Side-chain edits at the interface of an antibody Fv and a DUF7352 protein

The surface covered by the binder, on a DUF7352 domain-containing protein from Paenibacillus, was made of strands and loops bearing tyrosines, tryptophans and leucines among polar and acidic residues. The binder was an antibody Fv. All structures and effects described here came from computation, and none from experiment.

Target sequence: MSVIYKYPVYPSLTTQTIEVPSSSKIISAVVQNGDIVVYALVPGEEASPNWNVIKRIVVVGTGWQFHADDKTRFISTVQSGSLVWHVFELTD

Starting design: VH: EVQLQESGPSLVKPSQTLSLTCSVTGDLIFRNRWSWIRKFPGNKLEYMGYIRSSGETSYHPSLKSRISITRDTSKNQHYLQLSSVTTEDTATYYCANGLLAYWGEGTLVTVSA VL: DIVLTQSPATLSVTPGDSVSLSCRASQSVNVVLHWYQQKSHESPRLLIKYALMLQSGIPSRFSGSGSGTDFTLSINSVETEDFGMYFCQQGLLNPQTFGGGTKLEIK

Backbone model:
């Protein structure tokens, strides 16, 4: 049985980290109650290892300069009022 | 609804370690970023540091050698420890969520002989 | 460290006046600048996030503007409940920092 967890993330030029169960995938990002949240799909725990891994997230505004390369995976663009945010995962 | 409450001693002697607890309801501590802020006499606020949902911490450089922020996910609590305190550490201490939309009530800690 | 300089240090006004509070950053914080109110014997309350977004439950007489280094909190027609301290805070870079505050007091 899979489960979906949510994790608040914040606009910043620094990479932020979240701890998720192993084999989880970041599947989306939305604005919820004024917060930017990412959703992680957590696979079923039957016979799976019980450890966590670190995912790296960056959230930037339109027009911001930031470093992106082939390890920068786009998650979603979200709107909060008149502000527009772009959410990325930094993969290994 | 997120609610936060600080607890711990109101009086600490110089050179001792200040230890405070933040109890959180309405959110899971390991899925959010949690912060400690203090207000000095004279209404000056200092952002002391935070603990990320990953357990990783970030501290104000002036406090780096003395501060520790930790968590206990089974109790939905996070903790502030500040070692080697002086009278200059007298302040009201607050815990708050990462966006600082929800603050605890604050607890006054006096450092005095 | 990004220094936030708030001015004026004190504003004395009569209820009904409209006021503007300034926060100036030592370097660009883009729009990652938040405003808080703290009344006597209360915890700080978030008013404005990301320079311009009104927090849920905050009266519409409060508004924010600015980006980069210069930011303004405006209160249109001050009410008696608005007196207290106002702080700005940047969240773009660590360490996160607060301004020195502006005291809004009754004339």

Numbering runs sequentially along each chain. The prefixes H: and L: mark the binder's heavy and light chains, and target residues have no prefix. Each candidate was made from the incumbent, the best design up to that point.

The first candidate combined R to I at position H:33 with S to Y at position H:53. The arginine had rested against Y10, while the serine had grazed Y7, T17, I18 and E19. The predicted effect on binding was an impairment, and the starting design stayed. No reliable complex emerged, and the contributions of the two edits could not be separated.

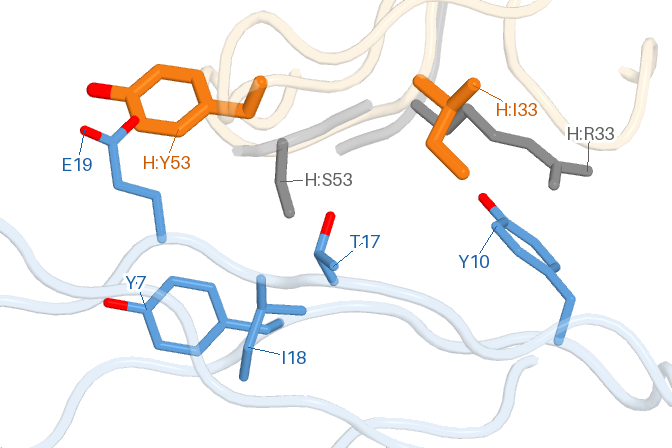
The edits R to I at H:33 and S to Y at H:53 near Y7, Y10, T17, I18 and E19, with old side chains gray, new ones orange and target residues blue. The close-ups each come from a single predicted structure, whose polar contacts are dashed; the discussion ignores those that don't recur across predictions.

The second candidate changed R to Q at position H:31, in CDR-H1, where the arginine had lain against Y5 and Y7. With this edit, modelled binding appeared diminished, and it was dropped. The binder could not be placed with confidence. Glutamine may have offered the tyrosine rings less stacking surface than the flat guanidinium group of arginine.

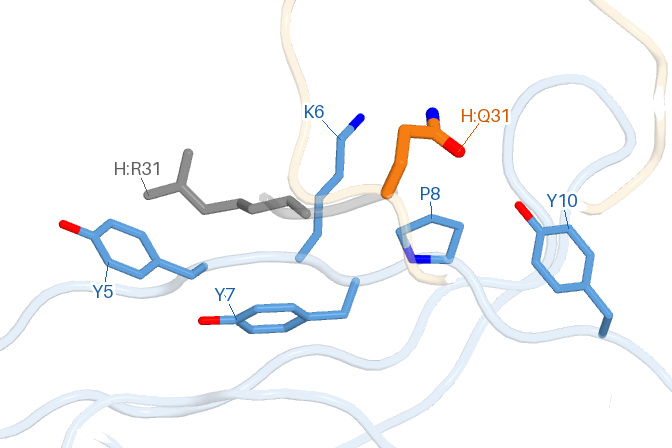
The edit R to Q at H:31, with Y5, K6, Y7, P8 and Y10.

Next, S to Y at position H:53 was made alone, replacing the serine that skirted Y7 and T17 to E19. Once it was made, the predicted interaction was undermined, and the incumbent stood. The new contacts were uncertain, but tyrosine was sufficient for a loss without the edit at H:33, perhaps because its ring needed too much room.

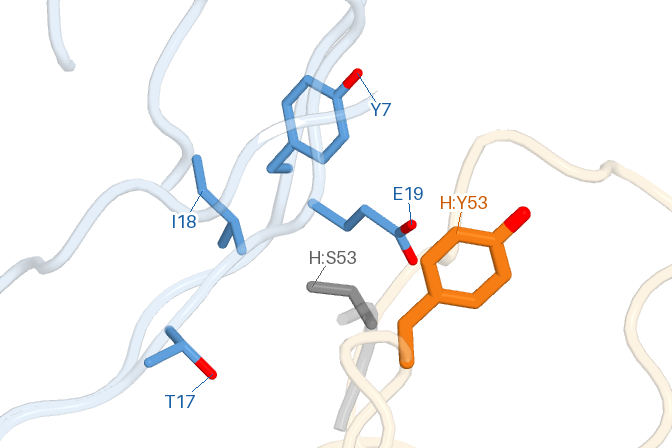
The edit S to Y at H:53, with Y7, T17, I18 and E19.

The fourth candidate replaced the same serine, S to I at position H:53, and added V to I at position L:32, whose valine had contacted W64. The model indicated a greatly weakened interface, and neither edit was kept. It gave no trustworthy binding geometry. Both side chains had grown, so crowding at either site was plausible.

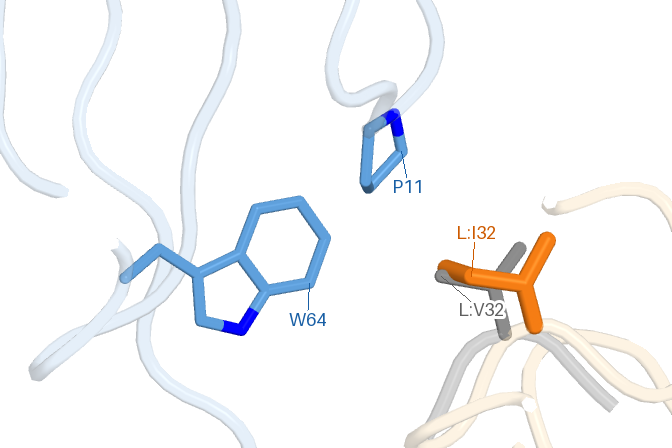
The edit V to I at L:32, with P11 and W64.

In CDR-L3, L to I at position L:92 altered a residue that touched S12, L13 and W64 and hydrogen bonded to S12 through its backbone. The edit seemed to help predicted binding, and this candidate became the incumbent. Isoleucine kept the S12 bond and the packing on L13 and W64, and a backbone-to-backbone hydrogen bond with L13 appeared. The change in branching may have settled the loop a little differently in this design, although a main-chain bond need not depend on a particular side chain.

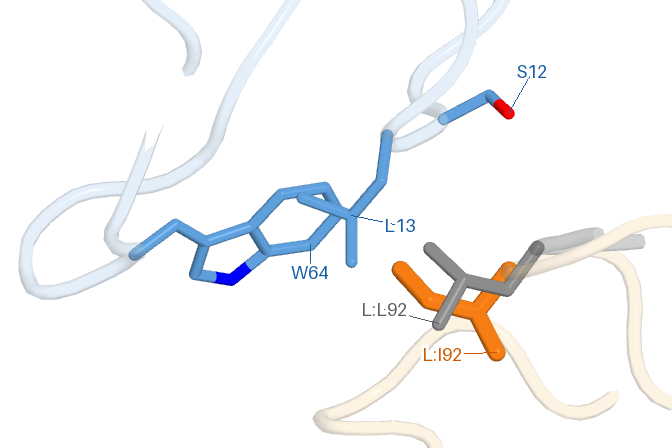
The edit L to I at L:92, with S12, L13 and W64.

The sixth candidate changed V to I at position L:31, where valine had sat against W85. The computed result was a large impairment, and valine was retained. No dependable structure was obtained. That one added methylene cost so much suggested a close fit beside the tryptophan.

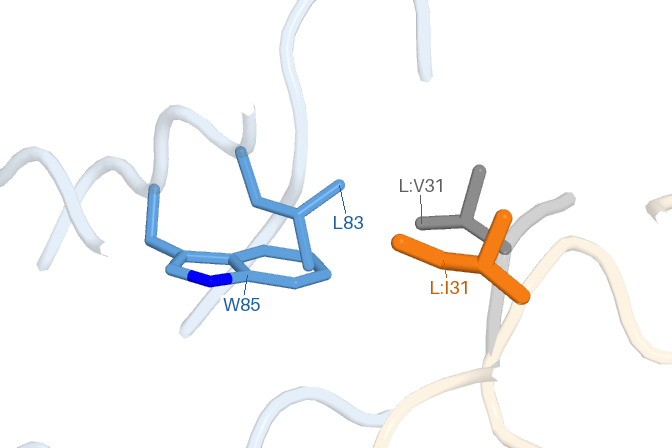
The edit V to I at L:31, with L83 and W85.

The edit G to S at position L:91 added a side chain where glycine had only brushed P11 and S12. In its presence, modelled binding appeared unaffected, and the incumbent remained. Serine touched the same residues just as lightly. Elsewhere, H:R33 lost its packing on Y10 and H:S54 its packing on T17, without evident net cost.

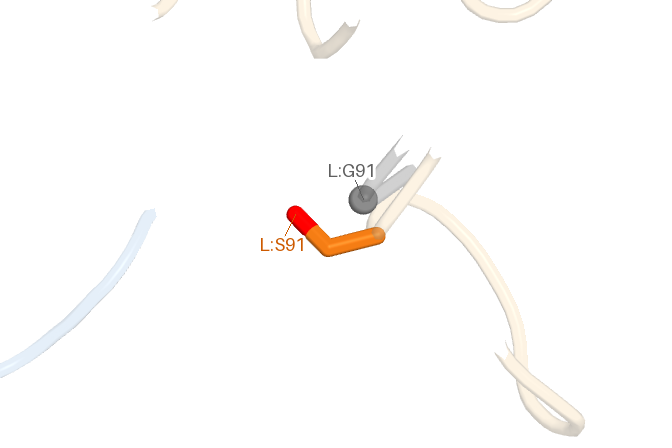
The edit G to S at L:91, with no target residue near enough to be drawn.

The eighth candidate paired L to N at position H:99, in CDR-H3, with N to Y at position L:30, in CDR-L1. The old residues had contacted Y10 and W64, respectively. Once both edits were made, the predicted interaction was greatly strengthened, and both were carried forward. H:N99 stayed against Y10 and gained a hydrogen bond to D35, while L:Y30 lay on W64 and bonded to the backbone of Q65. H:S53 also gained a bond to the backbone of T17. An amide beside an acidic residue and a ring beside a tryptophan were both plausible sources of the gain, but neither was tested alone.

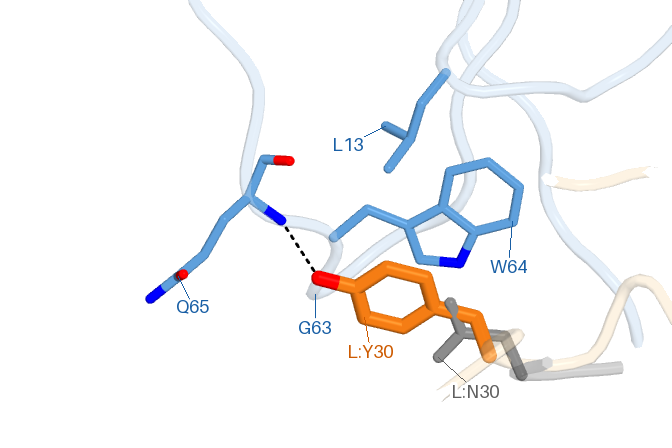
The edit N to Y at L:30, with L13, G63, W64 and Q65.

The ninth candidate joined L to I at position L:52 with I to H at position L:92. The leucine had touched L83, and the isoleucine had packed against S12, L13 and W64, with backbone bonds to the first two. According to the model, the interface was much weaker, and the pair was discarded. L:I52 still met L83. L:H92 still met L13 and W64, but its backbone now bonded to S12 and T14, and the L13 bond was gone, as was that between H:S53 and T17. A polar ring may have suited this hydrophobic patch poorly, though the edit at L:52 could also have been responsible.

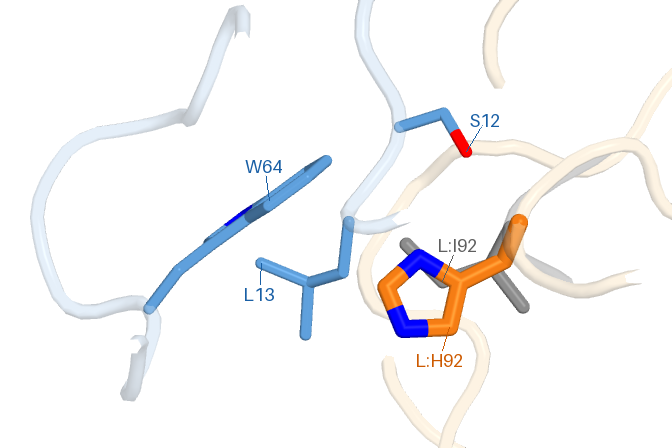
The edit I to H at L:92, with S12, L13 and W64.

In CDR-L2, Y to K at position L:50 replaced a ring that lay against P11, L83 and W85. This seemed to hurt predicted binding severely, and tyrosine stayed. The complex could not be modelled with confidence. A flexible, charged lysine was probably a poor substitute for a broad ring among nonpolar side chains.

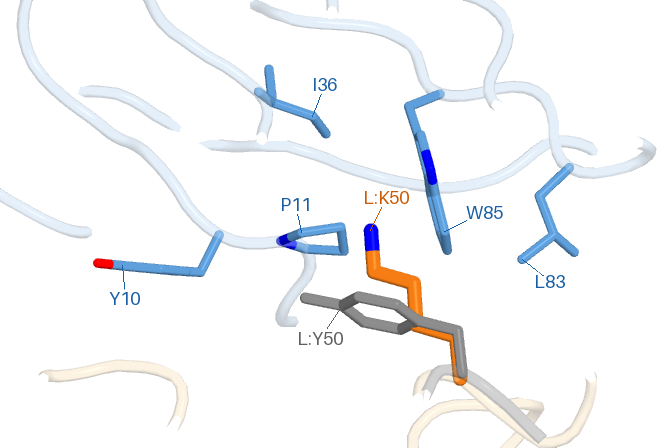
The edit Y to K at L:50, laid onto the earlier design's pose, with Y10, P11, I36, L83 and W85.

The eleventh candidate changed V to F at position L:32, the valine adjoining W64. A large impairment of binding was predicted, and the edit was rejected. The ring's placement remained unresolved. Both candidates that enlarged this residue had fared badly, consistent with limited space, although only this one isolated the position.

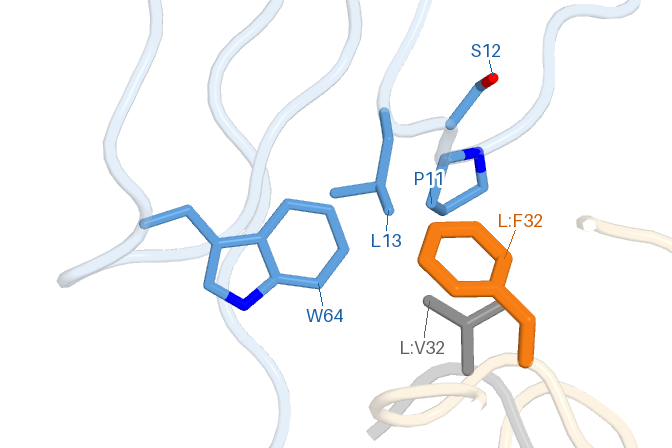
The edit V to F at L:32, with P11, S12, L13 and W64.

The twelfth candidate combined R to F at position H:31 with E to D at position H:56. The arginine had rested on Y5 and Y7, while the glutamate by then scarcely reached T17. With these edits, computed binding appeared enhanced, and the candidate became the incumbent. Phenylalanine retained both tyrosine contacts, and aspartate remained marginal to T17. New packing joined H:F30 to E19, H:S53 to I18 and H:S54 to I54, although H:S53 lost its T17 bond. A preference for a broad, flat group at H:31 would fit both this result and the loss with glutamine, but the aspartate's share was unknown.

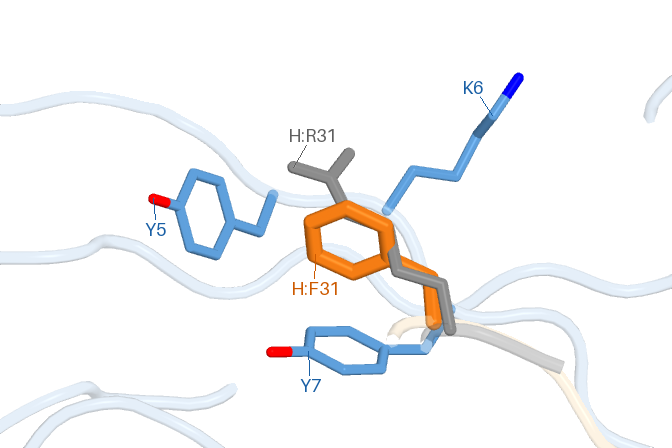
The edit R to F at H:31, with Y5, K6 and Y7.

The edit G to S at position L:91 then recurred, with the glycine backbone now hydrogen bonded to S12. Once it was made, the predicted interaction was preserved at about the incumbent's level, and glycine was kept. Serine formed the same backbone bond, so its hydroxyl apparently added nothing in either setting.

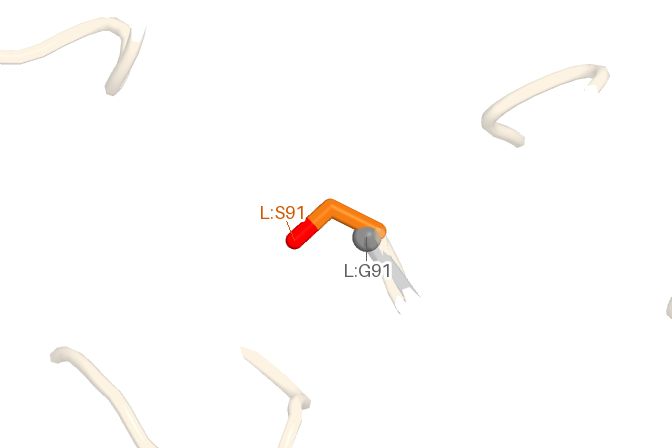
The edit G to S at L:91, with no target residue within drawing distance.

In CDR-H2, R to A at position H:52 shortened a side chain that made only glancing contact with T15, Q16 and T17. The model indicated a stronger interface, and the edit passed into the incumbent. Alanine hardly touched T17, but H:D56 gained a hydrogen bond to that threonine. Removing a long, charged side chain that contributed little may have freed the aspartate to approach the target.

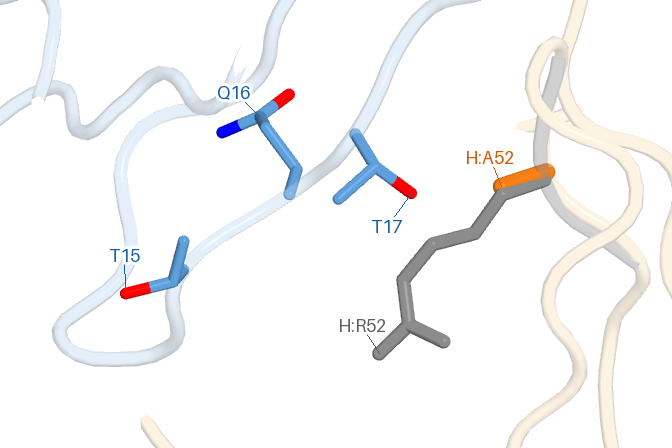
The edit R to A at H:52, with T15, Q16 and T17.

The fifteenth candidate changed L to F at position L:52, where leucine had leaned on L83. This seemed not to matter for predicted binding, and leucine was retained. Phenylalanine also contacted L83, while L:V31 lost its packing on W85. The site appeared to accommodate a larger hydrophobic group without rewarding it.

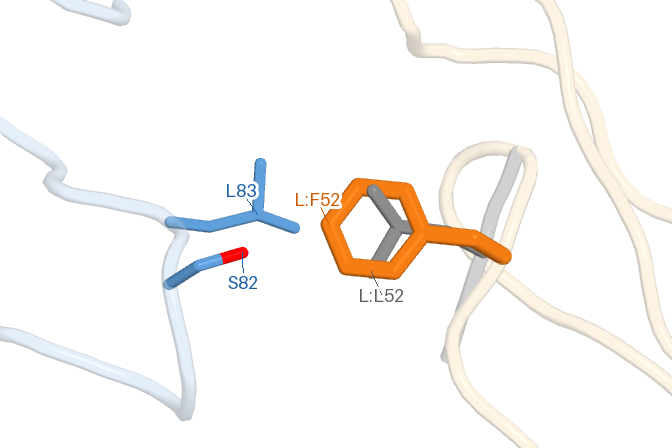
The edit L to F at L:52, with S82 and L83.

The sixteenth candidate coupled Y to H at position L:30 with the reversion I to L at position L:92. Tyrosine had contacted W64 and bonded to the Q65 backbone, and isoleucine had engaged S12, L13 and W64. The computed outcome was a probable wash, leaving the incumbent in place. Histidine stayed on W64 without the Q65 bond, and leucine reproduced all of the isoleucine's contacts, including the L13 backbone bond. Unless the edits offset each other, neither the Q65 bond nor the branching at L:92 was essential in this background.

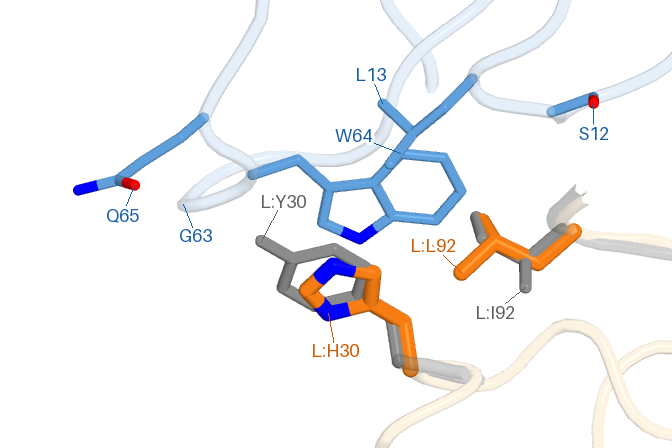
The edits Y to H at L:30 and I to L at L:92, with S12, L13, G63, W64 and Q65.

The edit L to Q at position L:93 replaced a leucine at the fringe of S12, L13 and T14. In its presence, modelled binding appeared unchanged, and it was not adopted. Glutamine only grazed S12 and T14, and a new hydrogen bond from H:S53 to the E19 backbone brought no evident benefit. The side chain at L:93 was probably too peripheral for its polarity to matter.

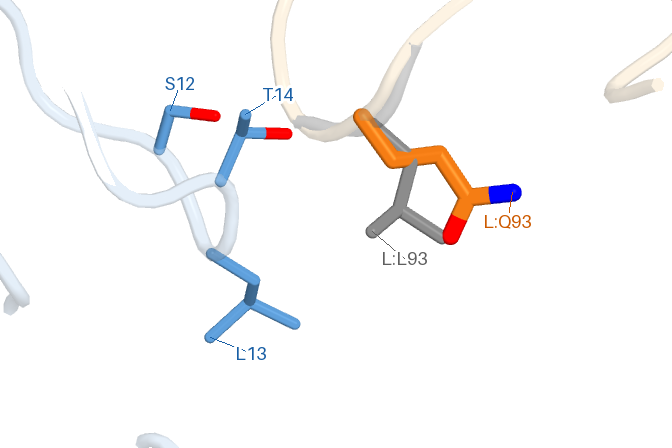
The edit L to Q at L:93, with S12, L13 and T14.

The best design overall was the fourteenth candidate, which had a confidently modelled interface and was predicted to bind far better than the start. Its edited residues were H:F31, H:A52, H:D56, H:N99, L:Y30 and L:I92.

Final design: VH: EVQLQESGPSLVKPSQTLSLTCSVTGDLIFFNRWSWIRKFPGNKLEYMGYIASSGDTSYHPSLKSRISITRDTSKNQHYLQLSSVTTEDTATYYCANGNLAYWGEGTLVTVSA VL: DIVLTQSPATLSVTPGDSVSLSCRASQSVYVVLHWYQQKSHESPRLLIKYALMLQSGIPSRFSGSGSGTDFTLSINSVETEDFGMYFCQQGILNPQTFGGGTKLEIK

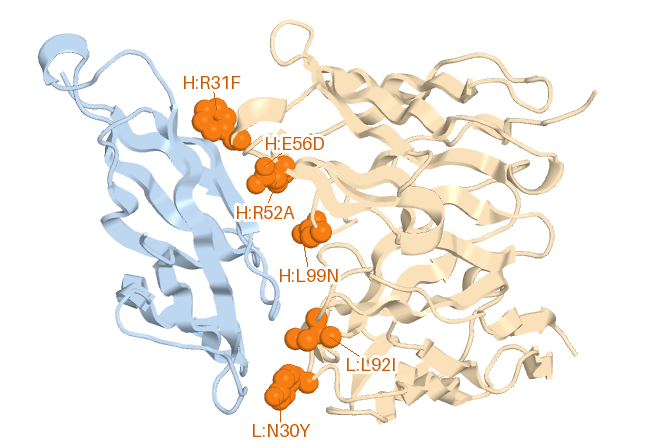
The whole final complex, with the target pale blue, the binder pale orange and side chains that differ from the start as orange spheres.

Against this target, the predictions favored closely fitted hydrophobic contacts from the light chain: tyrosine at L:50 over P11, L83 and W85, valines at L:31 and L:32 against W85 and W64, and isoleucine or leucine at L:92, with its backbone bonded to S12 and L13. A ring at L:30 beside W64 and asparagine at H:99 beside Y10 and D35 were favored as a pair. So were phenylalanine at H:31, against Y5 and Y7, and aspartate at H:56, near T17. Small residues suited H:52 and H:53, along the strand bearing T17. Salt bridges from H:R71 to E19 and L:K49 to D35 also featured in the final model, but were never tested. The predictions argued against added bulk at H:53, L:31 and L:32, glutamine at H:31, lysine at L:50 and, less certainly, histidine at L:92.